Interviewer: How does an antibody grip a site where a tryptophan-rich loop lies beside acidic and polar side chains? That is the problem posed by this POTRA domain of the outer membrane protein assembly factor BamA from Haemophilus influenzae.

The target is: AKLASLTFKGNESVSSSTLQEQMELQPDSWWKLWGNKFEGAQFEKDLQSIRDYYLNNGYAKAQITKTDVQLNDEKTKVNVTIDVNEG

The starting antibody Fv is: VH: EVQLVQSGAEVKKPGSSVKVSCKASGGKFRRTAFSWVRQAPGQGLEWMGVIAPAKGPTNYAQKFQGRVTITADESTSTAYMELSSLRSEDTAVYYCARHMYTSKGKYTIGYWGQGTLVTVSS VL: NFMLTQPHSVSESPGKTVTISCTRSSGSDDDYEFQWYQQRPGSAPTTVIYDNTDRPSGVPDRFSGSIDSSSNSASLTISGLKTEDEADYYCQSIDFDNVVPVFGGGTKLTVL

Structure prediction before any mutation:
Amino acid sequence: AKLASLTFKGNESVSSSTLQEQMELQPDSWWKLWGNKFEGAQFEKDLQSIRDYYLNNGYAKAQITKTDVQLNDEKTKVNVTIDVNEG
Amino acid sequence: EVQLVQSGAEVKKPGSSVKVSCKASGGKFRRTAFSWVRQAPGQGLEWMGVIAPAKGPTNYAQKFQGRVTITADESTSTAYMELSSLRSEDTAVYYCARHMYTSKGKYTIGYWGQGTLVTVSS
Amino acid sequence: NFMLTQPHSVSESPGKTVTISCTRSSGSDDDYEFQWYQQRPGSAPTTVIYDNTDRPSGVPDRFSGSIDSSSNSASLTISGLKTEDEADYYCQSIDFDNVVPVFGGGTKLTVL
Repeated sequence: AKLASLTFKGNESVSSSTLQEQMELQPDSWWKLWGNKFEGAQFEKDLQSIRDYYLNNGYAKAQITKTDVQLNDEKTKVNVTIDVNEG
Repeated sequence: EVQLVQSGAEVKKPGSSVKVSCKASGGKFRRTAFSWVRQAPGQGLEWMGVIAPAKGPTNYAQKFQGRVTITADESTSTAYMELSSLRSEDTAVYYCARHMYTSKGKYTIGYWGQGTLVTVSS
Repeated sequence: NFMLTQPHSVSESPGKTVTISCTRSSGSDDDYEFQWYQQRPGSAPTTVIYDNTDRPSGVPDRFSGSIDSSSNSASLTISGLKTEDEADYYCQSIDFDNVVPVFGGGTKLTVL
């Protein structure tokens, strides 16, 4: 299944654009042509990249509090929500 | 900060081709998309196409199918737009535009290059 | 596909508030994606509103965007008008059926 969307919640100081740029997995665009295949191992690496970004930029208490991975009815697309608490 | 610096103005004859460059800095080149948009003198904005550098060319506006080629070079963080079979009505300022990923989970244009004037005259 | 209609021009005095409309001709679903660009004479466009209501860094909060789903439209509102706001303003939406962005024809704002 391809990664269709990434939504970030709780990132009040760090933009969604900045967080998305830490991830190798890229969501599809409205052009619907280039979303990555969703791979759990890469997703976990990407979550670590987000944690590292926060730590390296002074957010020592930042945490990823929830991840939600939702498959569509046709099982072709994954929509991901990442909840953070920046501390 | 994100910056897009385009190549200089060009004067071209009908029937020739032009290739405009757009060097990006201040972001991660492969993690977003770049559009090309042109503006004829005194006219509005006209979208030409888009590329995601990590994935290669994706979409061209139907008006330009067959005449436009959009490419990207990750090693130099540069996007390119080539328009062939030039006509006088192709005289315009050509802009590159960098998309950004928004809080609503979408790519949209966030940043614009300074523009490149291409004049097509006989 | 659809069109975006903007007034050709609007004008208002410094310190006042102006609203520029952008109406979609069709596509009455809930998928509203509007951007606004400012273009000063002789300059490149700059993004002043994205995702209907959001401002990029550096855009003053006197610029605001809104949508009205009942009229299939978006608006750019500029309060506390300054002479430097004199520019052309373009709205933009996405035609998801044809997979293309659509630009409005532009509105010339004059600050008198």

Designer: All structures and binding outcomes here are computed predictions, with nothing measured experimentally. Numbering runs sequentially along each chain. I call antibody residues heavy or light; all others belong to the target.

Interviewer: Heavy Tyr101 touches Leu6, Ser17, Gln20 and Pro27, while light Pro101 rests against Trp30. What happens with heavy Y101S and light P101I?

Designer: The variant comes out far behind the start, which remains our reference. It cannot be placed confidently on the target. Lost aromatic packing or an altered light-chain loop could be responsible.

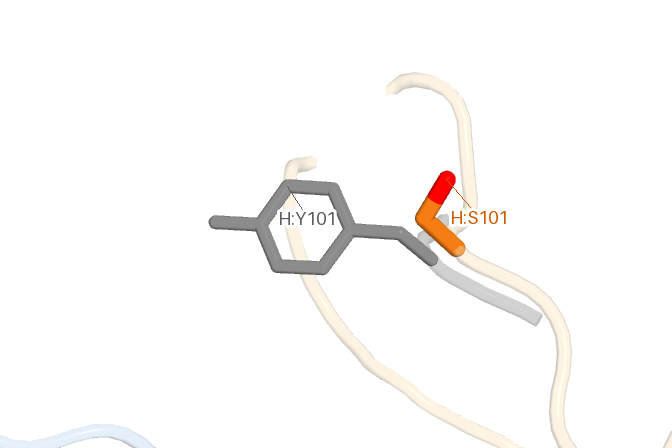
Heavy Y101S is shown with the old side chain gray and the new orange; target residues, wherever close-ups include them, are blue. Here and below, any dashes link polar atoms that lie close in one sampled model; the description keeps to bonds found in a majority of the models.

Interviewer: What about heavy A52V, beside Trp34, with light V99Y, against Trp30 and Trp31?

Designer: The prediction is about level, so neither stays. Heavy Val52 meets Trp31 and Leu33, and light Tyr99 adds Lys32. Losing the salt bridge from heavy Arg30 to Glu24 may offset that.

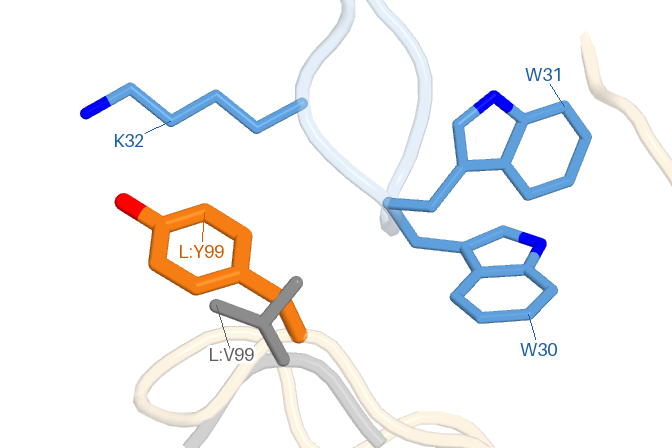
Light V99Y is shown with target Trp30, Trp31 and Lys32.

Interviewer: Heavy Tyr107 hydrogen-bonds to Gln20 and Trp30 and lies against Pro27, Ser29 and Trp31. Light Phe96 touches Trp30. How do heavy Y107Q and light F96K fare?

Designer: They come out ahead and enter the reference. The antibody shifts, with heavy Gln107 hydrogen-bonding to Gln26 and touching Trp34, while light Lys96 has no consistent partner. The new seating may suit the loop better, but neither substitution can be credited alone.

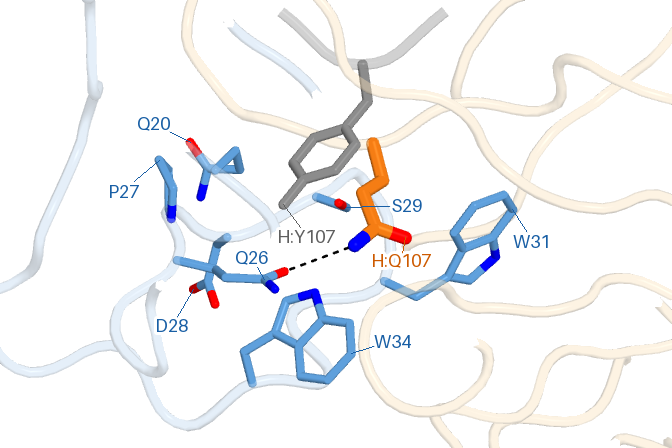
Heavy Y107Q is shown with target Gln20, Gln26, Trp31 and Trp34.

Interviewer: And heavy K104T with light V99S? Heavy Lys104 touches Ser5 and pairs backbones with Leu6; light Val99 touches Trp31.

Designer: This pair moves ahead in the prediction and is carried forward. Heavy Thr104 keeps both contacts, and light Ser99 meets Lys32. Threonine favors extended backbones, which could help it pair with the target strand, though the serine may matter too.

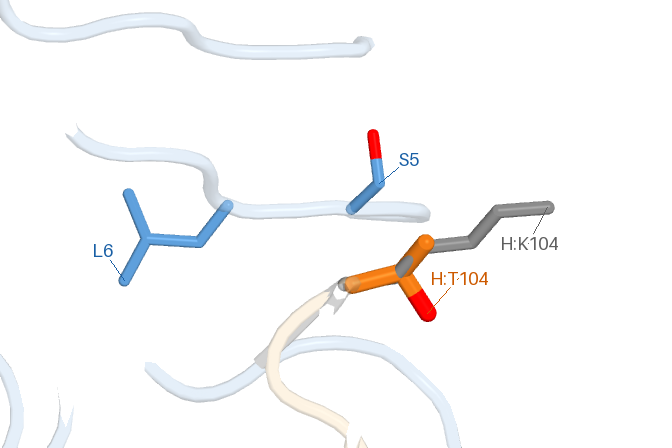
Heavy K104T is shown with target Ser5 and Leu6.

Interviewer: Heavy Lys106 grazes Ala4, Pro27 and Asp28, while heavy Gln107 now contacts Trp31 and Trp34. What do heavy K106N and Q107W do?

Designer: They draw level, leaving the reference unchanged. Heavy Asn106 finds no lasting contact, while heavy Trp107 spreads across Gln20, Pro27, Ser29 and Trp31. The antibody moves and loses packing against Leu33, perhaps cancelling the gain.

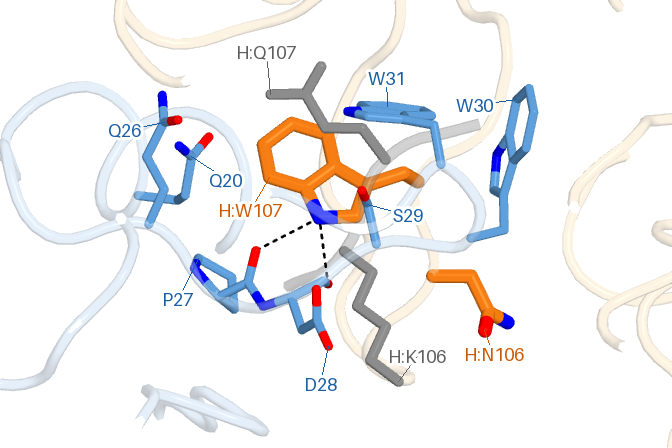
Heavy Q107W and K106N are shown with target Gln20 and the loop from Gln26 to Trp31.

Interviewer: Heavy Gly27 brushes Glu21, and heavy Tyr101 lies against Ser17 and Gln20. What about heavy G27R with Y101Q?

Designer: Little changes, and neither is kept. Heavy Arg27 hydrogen-bonds to Thr18; heavy Gln101 touches Ser17 and hydrogen-bonds to Gln20. This polar helix apparently accepts an amide in place of the ring, at least in this pairing.

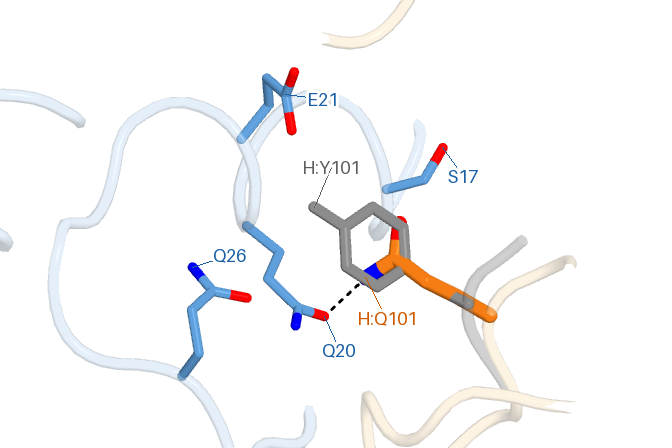
Heavy Y101Q is shown with target Ser17, Gln20, Glu21 and Gln26.

Interviewer: Light Ile94, in CDR-L3, leans on Trp30. How does light I94T do alone?

Designer: It ties with the reference and is set aside. Threonine still touches Trp30, so a smaller branched side chain seems sufficient to preserve that contact.

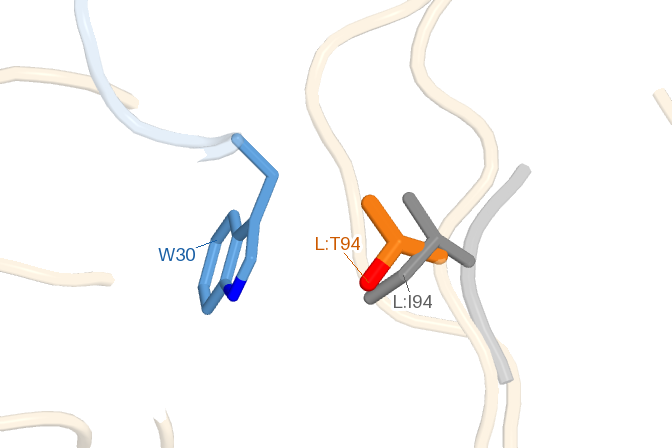
Light I94T is shown with target Trp30.

Interviewer: And light I94D, at that same Trp30 contact?

Designer: Level again, so isoleucine stays. Aspartate touches Trp30 and adds a hydrogen bond, whose benefit may be spent on stripping water from the charge.

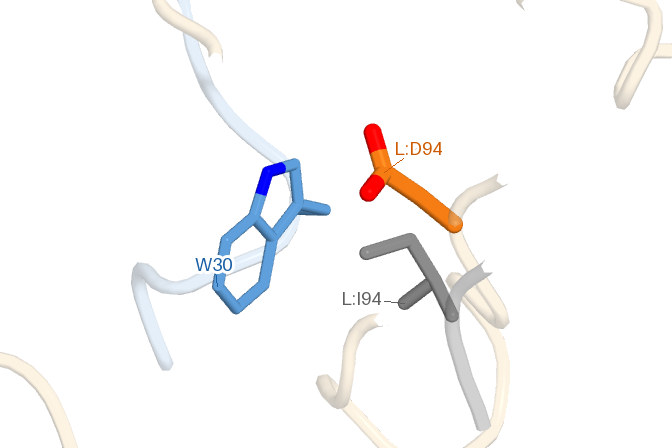
Light I94D is shown with target Trp30.

Interviewer: What if light I94Y replaces the isoleucine against Trp30?

Designer: That comes out ahead and becomes the reference. Light Tyr94 packs against Trp30, which also gains heavy Val50 and heavy His99 as neighbors, while heavy Ala33 meets Trp31. This substitution stands alone, and its ring plausibly helps seat the tryptophan between the chains.

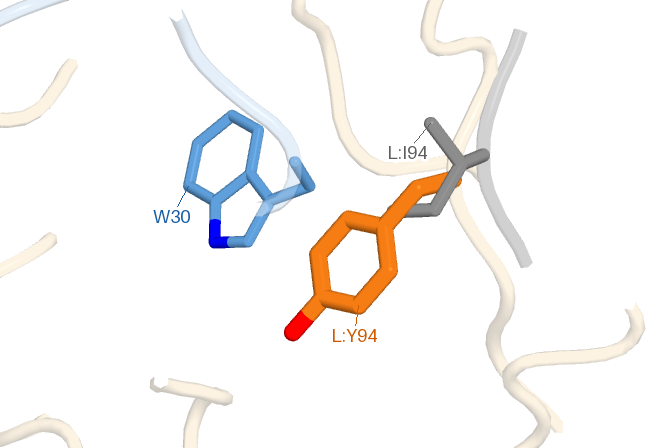
Light I94Y is shown with target Trp30.

Interviewer: Heavy Arg31 forms a salt bridge with Glu24 and hydrogen bonds with Glu21, Met23 and Gln26. What about heavy R31K, plus light Y94D at Trp30?

Designer: The prediction is roughly even, and the reference holds. Heavy Lys31 preserves the salt bridge, suggesting either positive residue serves. Light Asp94 hydrogen-bonds to Trp30, but the contacts do not explain why giving up tyrosine costs so little here.

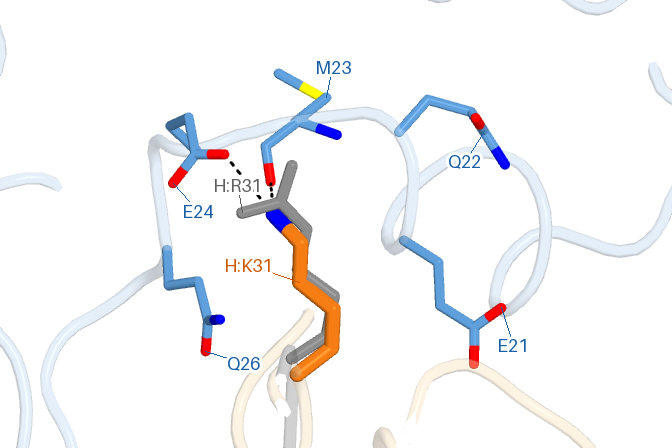
Heavy R31K is shown with target Glu21, Met23, Glu24 and Gln26.

Interviewer: The backbone of heavy Gly105 bonds to Gln20, and light Ser99 now touches Trp31. How do heavy G105Y and light S99L fare?

Designer: They fall far behind and are dropped. No reliable arrangement emerges, so the new contacts are unknown. CDR-H3 may need glycine's small size or backbone freedom, or leucine may crowd the tryptophan loop.

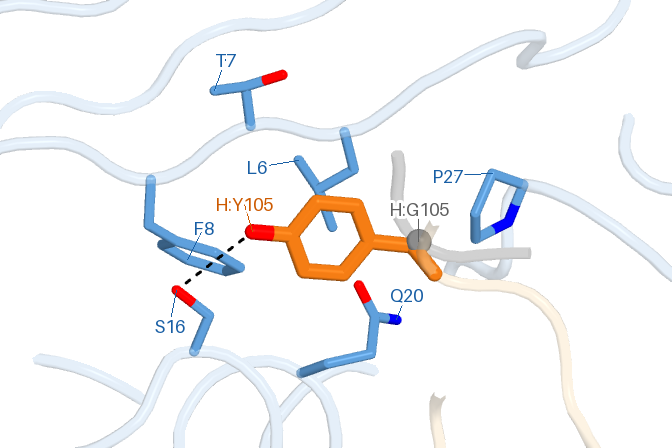
Heavy G105Y is shown with target Leu6, Phe8, Gln20 and Pro27.

Interviewer: What about light Y94I and S99I, where the current residues touch Trp30 and Trp31 respectively?

Designer: That variant comes out behind, so the reference stands. Light Ile94 retains Trp30, and light Ile99 reaches Trp30, Trp31 and Lys32. Losing tyrosine probably contributes, given its earlier advantage over isoleucine.

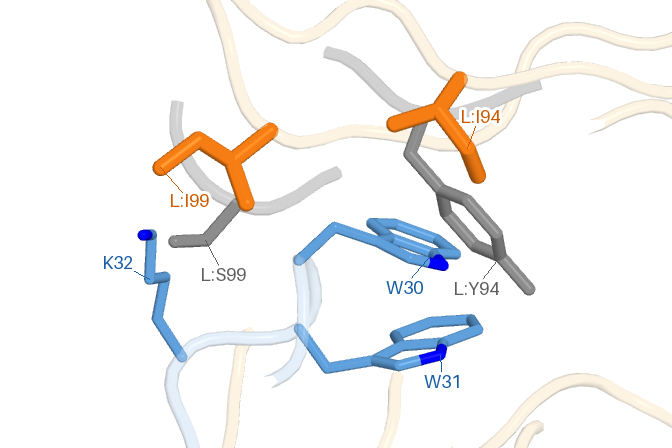
Light S99I and Y94I are shown with target Trp30, Trp31 and Lys32.

Interviewer: Light Glu33 skims Trp30, and light Lys96 now rests against it. What follows from light E33M and K96V?

Designer: A tie, with neither retained. Light Met33 makes no persistent contact, and light Val96 meets Lys32. Neither original charge appears essential.

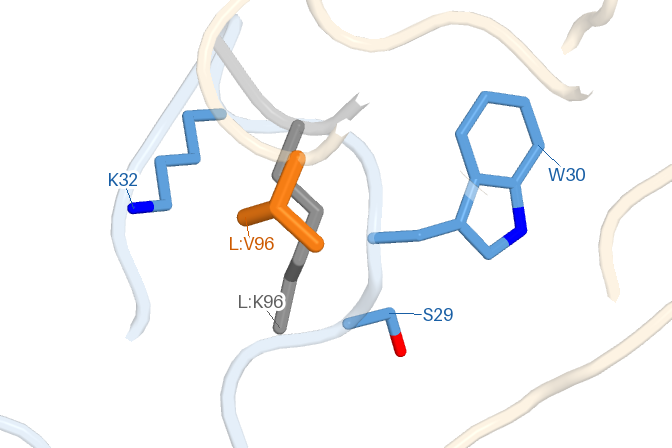
Light K96V is shown with target Ser29, Trp30 and Lys32.

Interviewer: Heavy Gln107 bonds to Gln26 and Ser29 and touches Trp31 and Trp34. What about heavy Q107Y, with light S99F beside Trp31?

Designer: The prediction puts it far behind, and both are discarded. Heavy Tyr107 contacts Gln20 and much of the loop; light Phe99 touches Trp31 and Lys32. However, heavy Thr104 loses its backbone bond to Leu6, as does heavy Gly105 to Gln20. The combined bulk may displace CDR-H3.

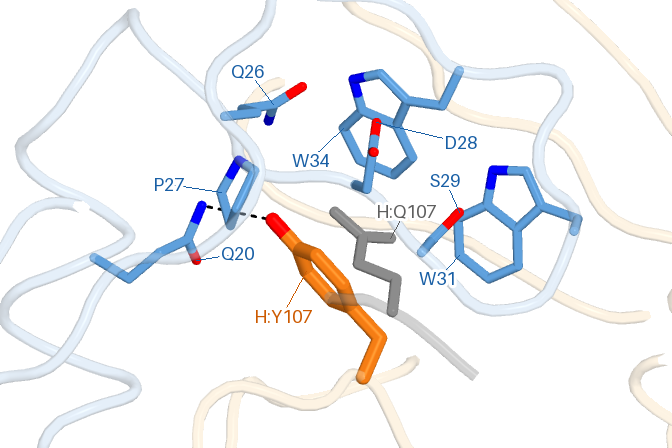
Heavy Q107Y is shown with target Gln20, Gln26, Ser29, Trp31 and Trp34.

Interviewer: Heavy Ala52 sits against Trp34. What does heavy A52N do?

Designer: It finishes about even, so alanine remains. Asparagine keeps Trp34 and bonds to the Leu33 backbone, but some heavy-chain packing against Trp30 and Trp31 disappears, possibly balancing the gain.

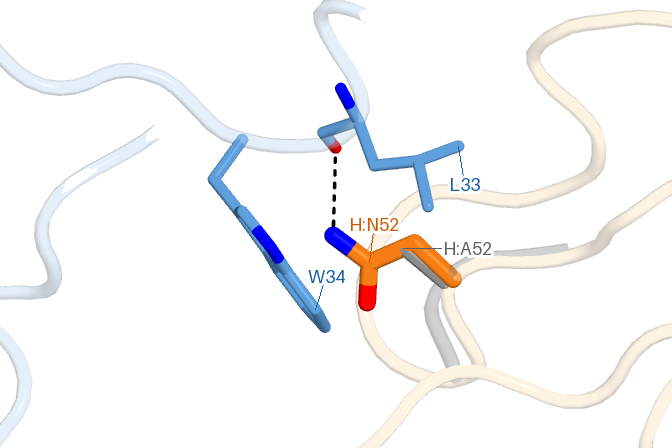
Heavy A52N is shown with target Leu33 and Trp34.

Interviewer: And light P101W, replacing the proline against Trp30?

Designer: It lands far behind and is not kept. Light Trp101 still touches Trp30, but the antibody shifts and heavy Lys28 loses Glu21 and Gln22. Proline's compact, rigid ring probably shapes this spot, which also fits the earlier variant containing light P101I.

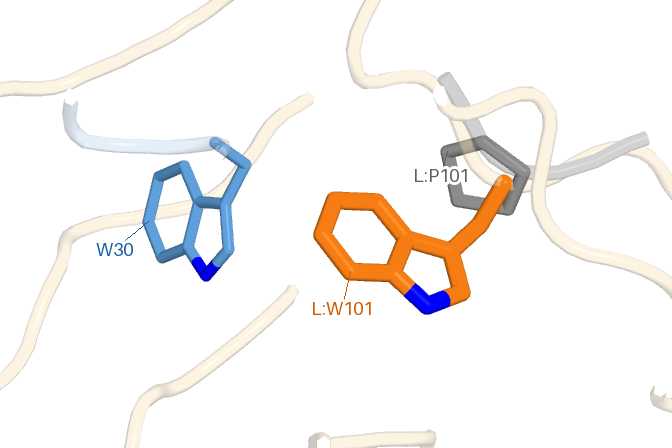
Light P101W is shown with target Trp30.

Interviewer: Which design is best overall?

Designer: The one carrying heavy K104T and Y107Q with light I94Y, F96K and V99S. It comes out far ahead of the start, with a confidently predicted interface.

Its sequence is: VH: EVQLVQSGAEVKKPGSSVKVSCKASGGKFRRTAFSWVRQAPGQGLEWMGVIAPAKGPTNYAQKFQGRVTITADESTSTAYMELSSLRSEDTAVYYCARHMYTSTGKQTIGYWGQGTLVTVSS VL: NFMLTQPHSVSESPGKTVTISCTRSSGSDDDYEFQWYQQRPGSAPTTVIYDNTDRPSGVPDRFSGSIDSSSNSASLTISGLKTEDEADYYCQSYDKDNSVPVFGGGTKLTVL

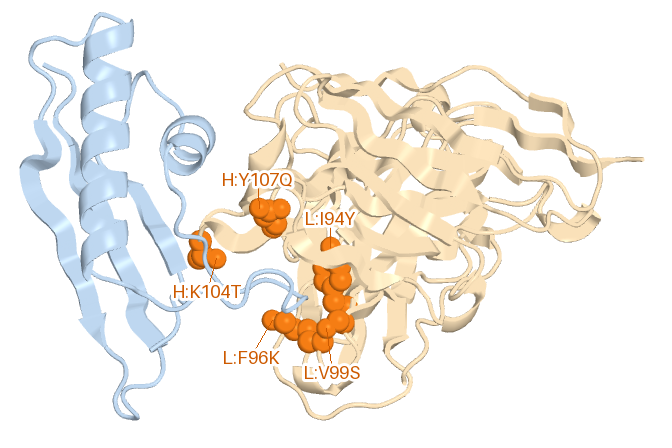
The final complex is shown with the target pale blue, the antibody pale orange and side chains that differ from the start as orange spheres.

Interviewer: What does this target want from a binder?

Designer: The predictions favor a fitted surface around Trp30, with proline at light 101 and tyrosine over isoleucine at light 94, supported by heavy Val50 and His99. Positive residues at heavy 30 and 31 meet Glu24, and either tyrosine or glutamine at heavy 101 lines the helix. Heavy Thr104 and Gly105 supply backbone bonds to Leu6 and Gln20, while heavy Gln107 links Gln26 with Trp31 and Trp34. Serine suits light 99, though the evidence there and in CDR-H3 comes from paired substitutions.

They disfavor replacing light Pro101, or combining tyrosine at heavy 105 or 107 with a large hydrophobic residue at light 99. Extra contact with the tryptophan loop seems worth little when it disturbs the polar contacts alongside.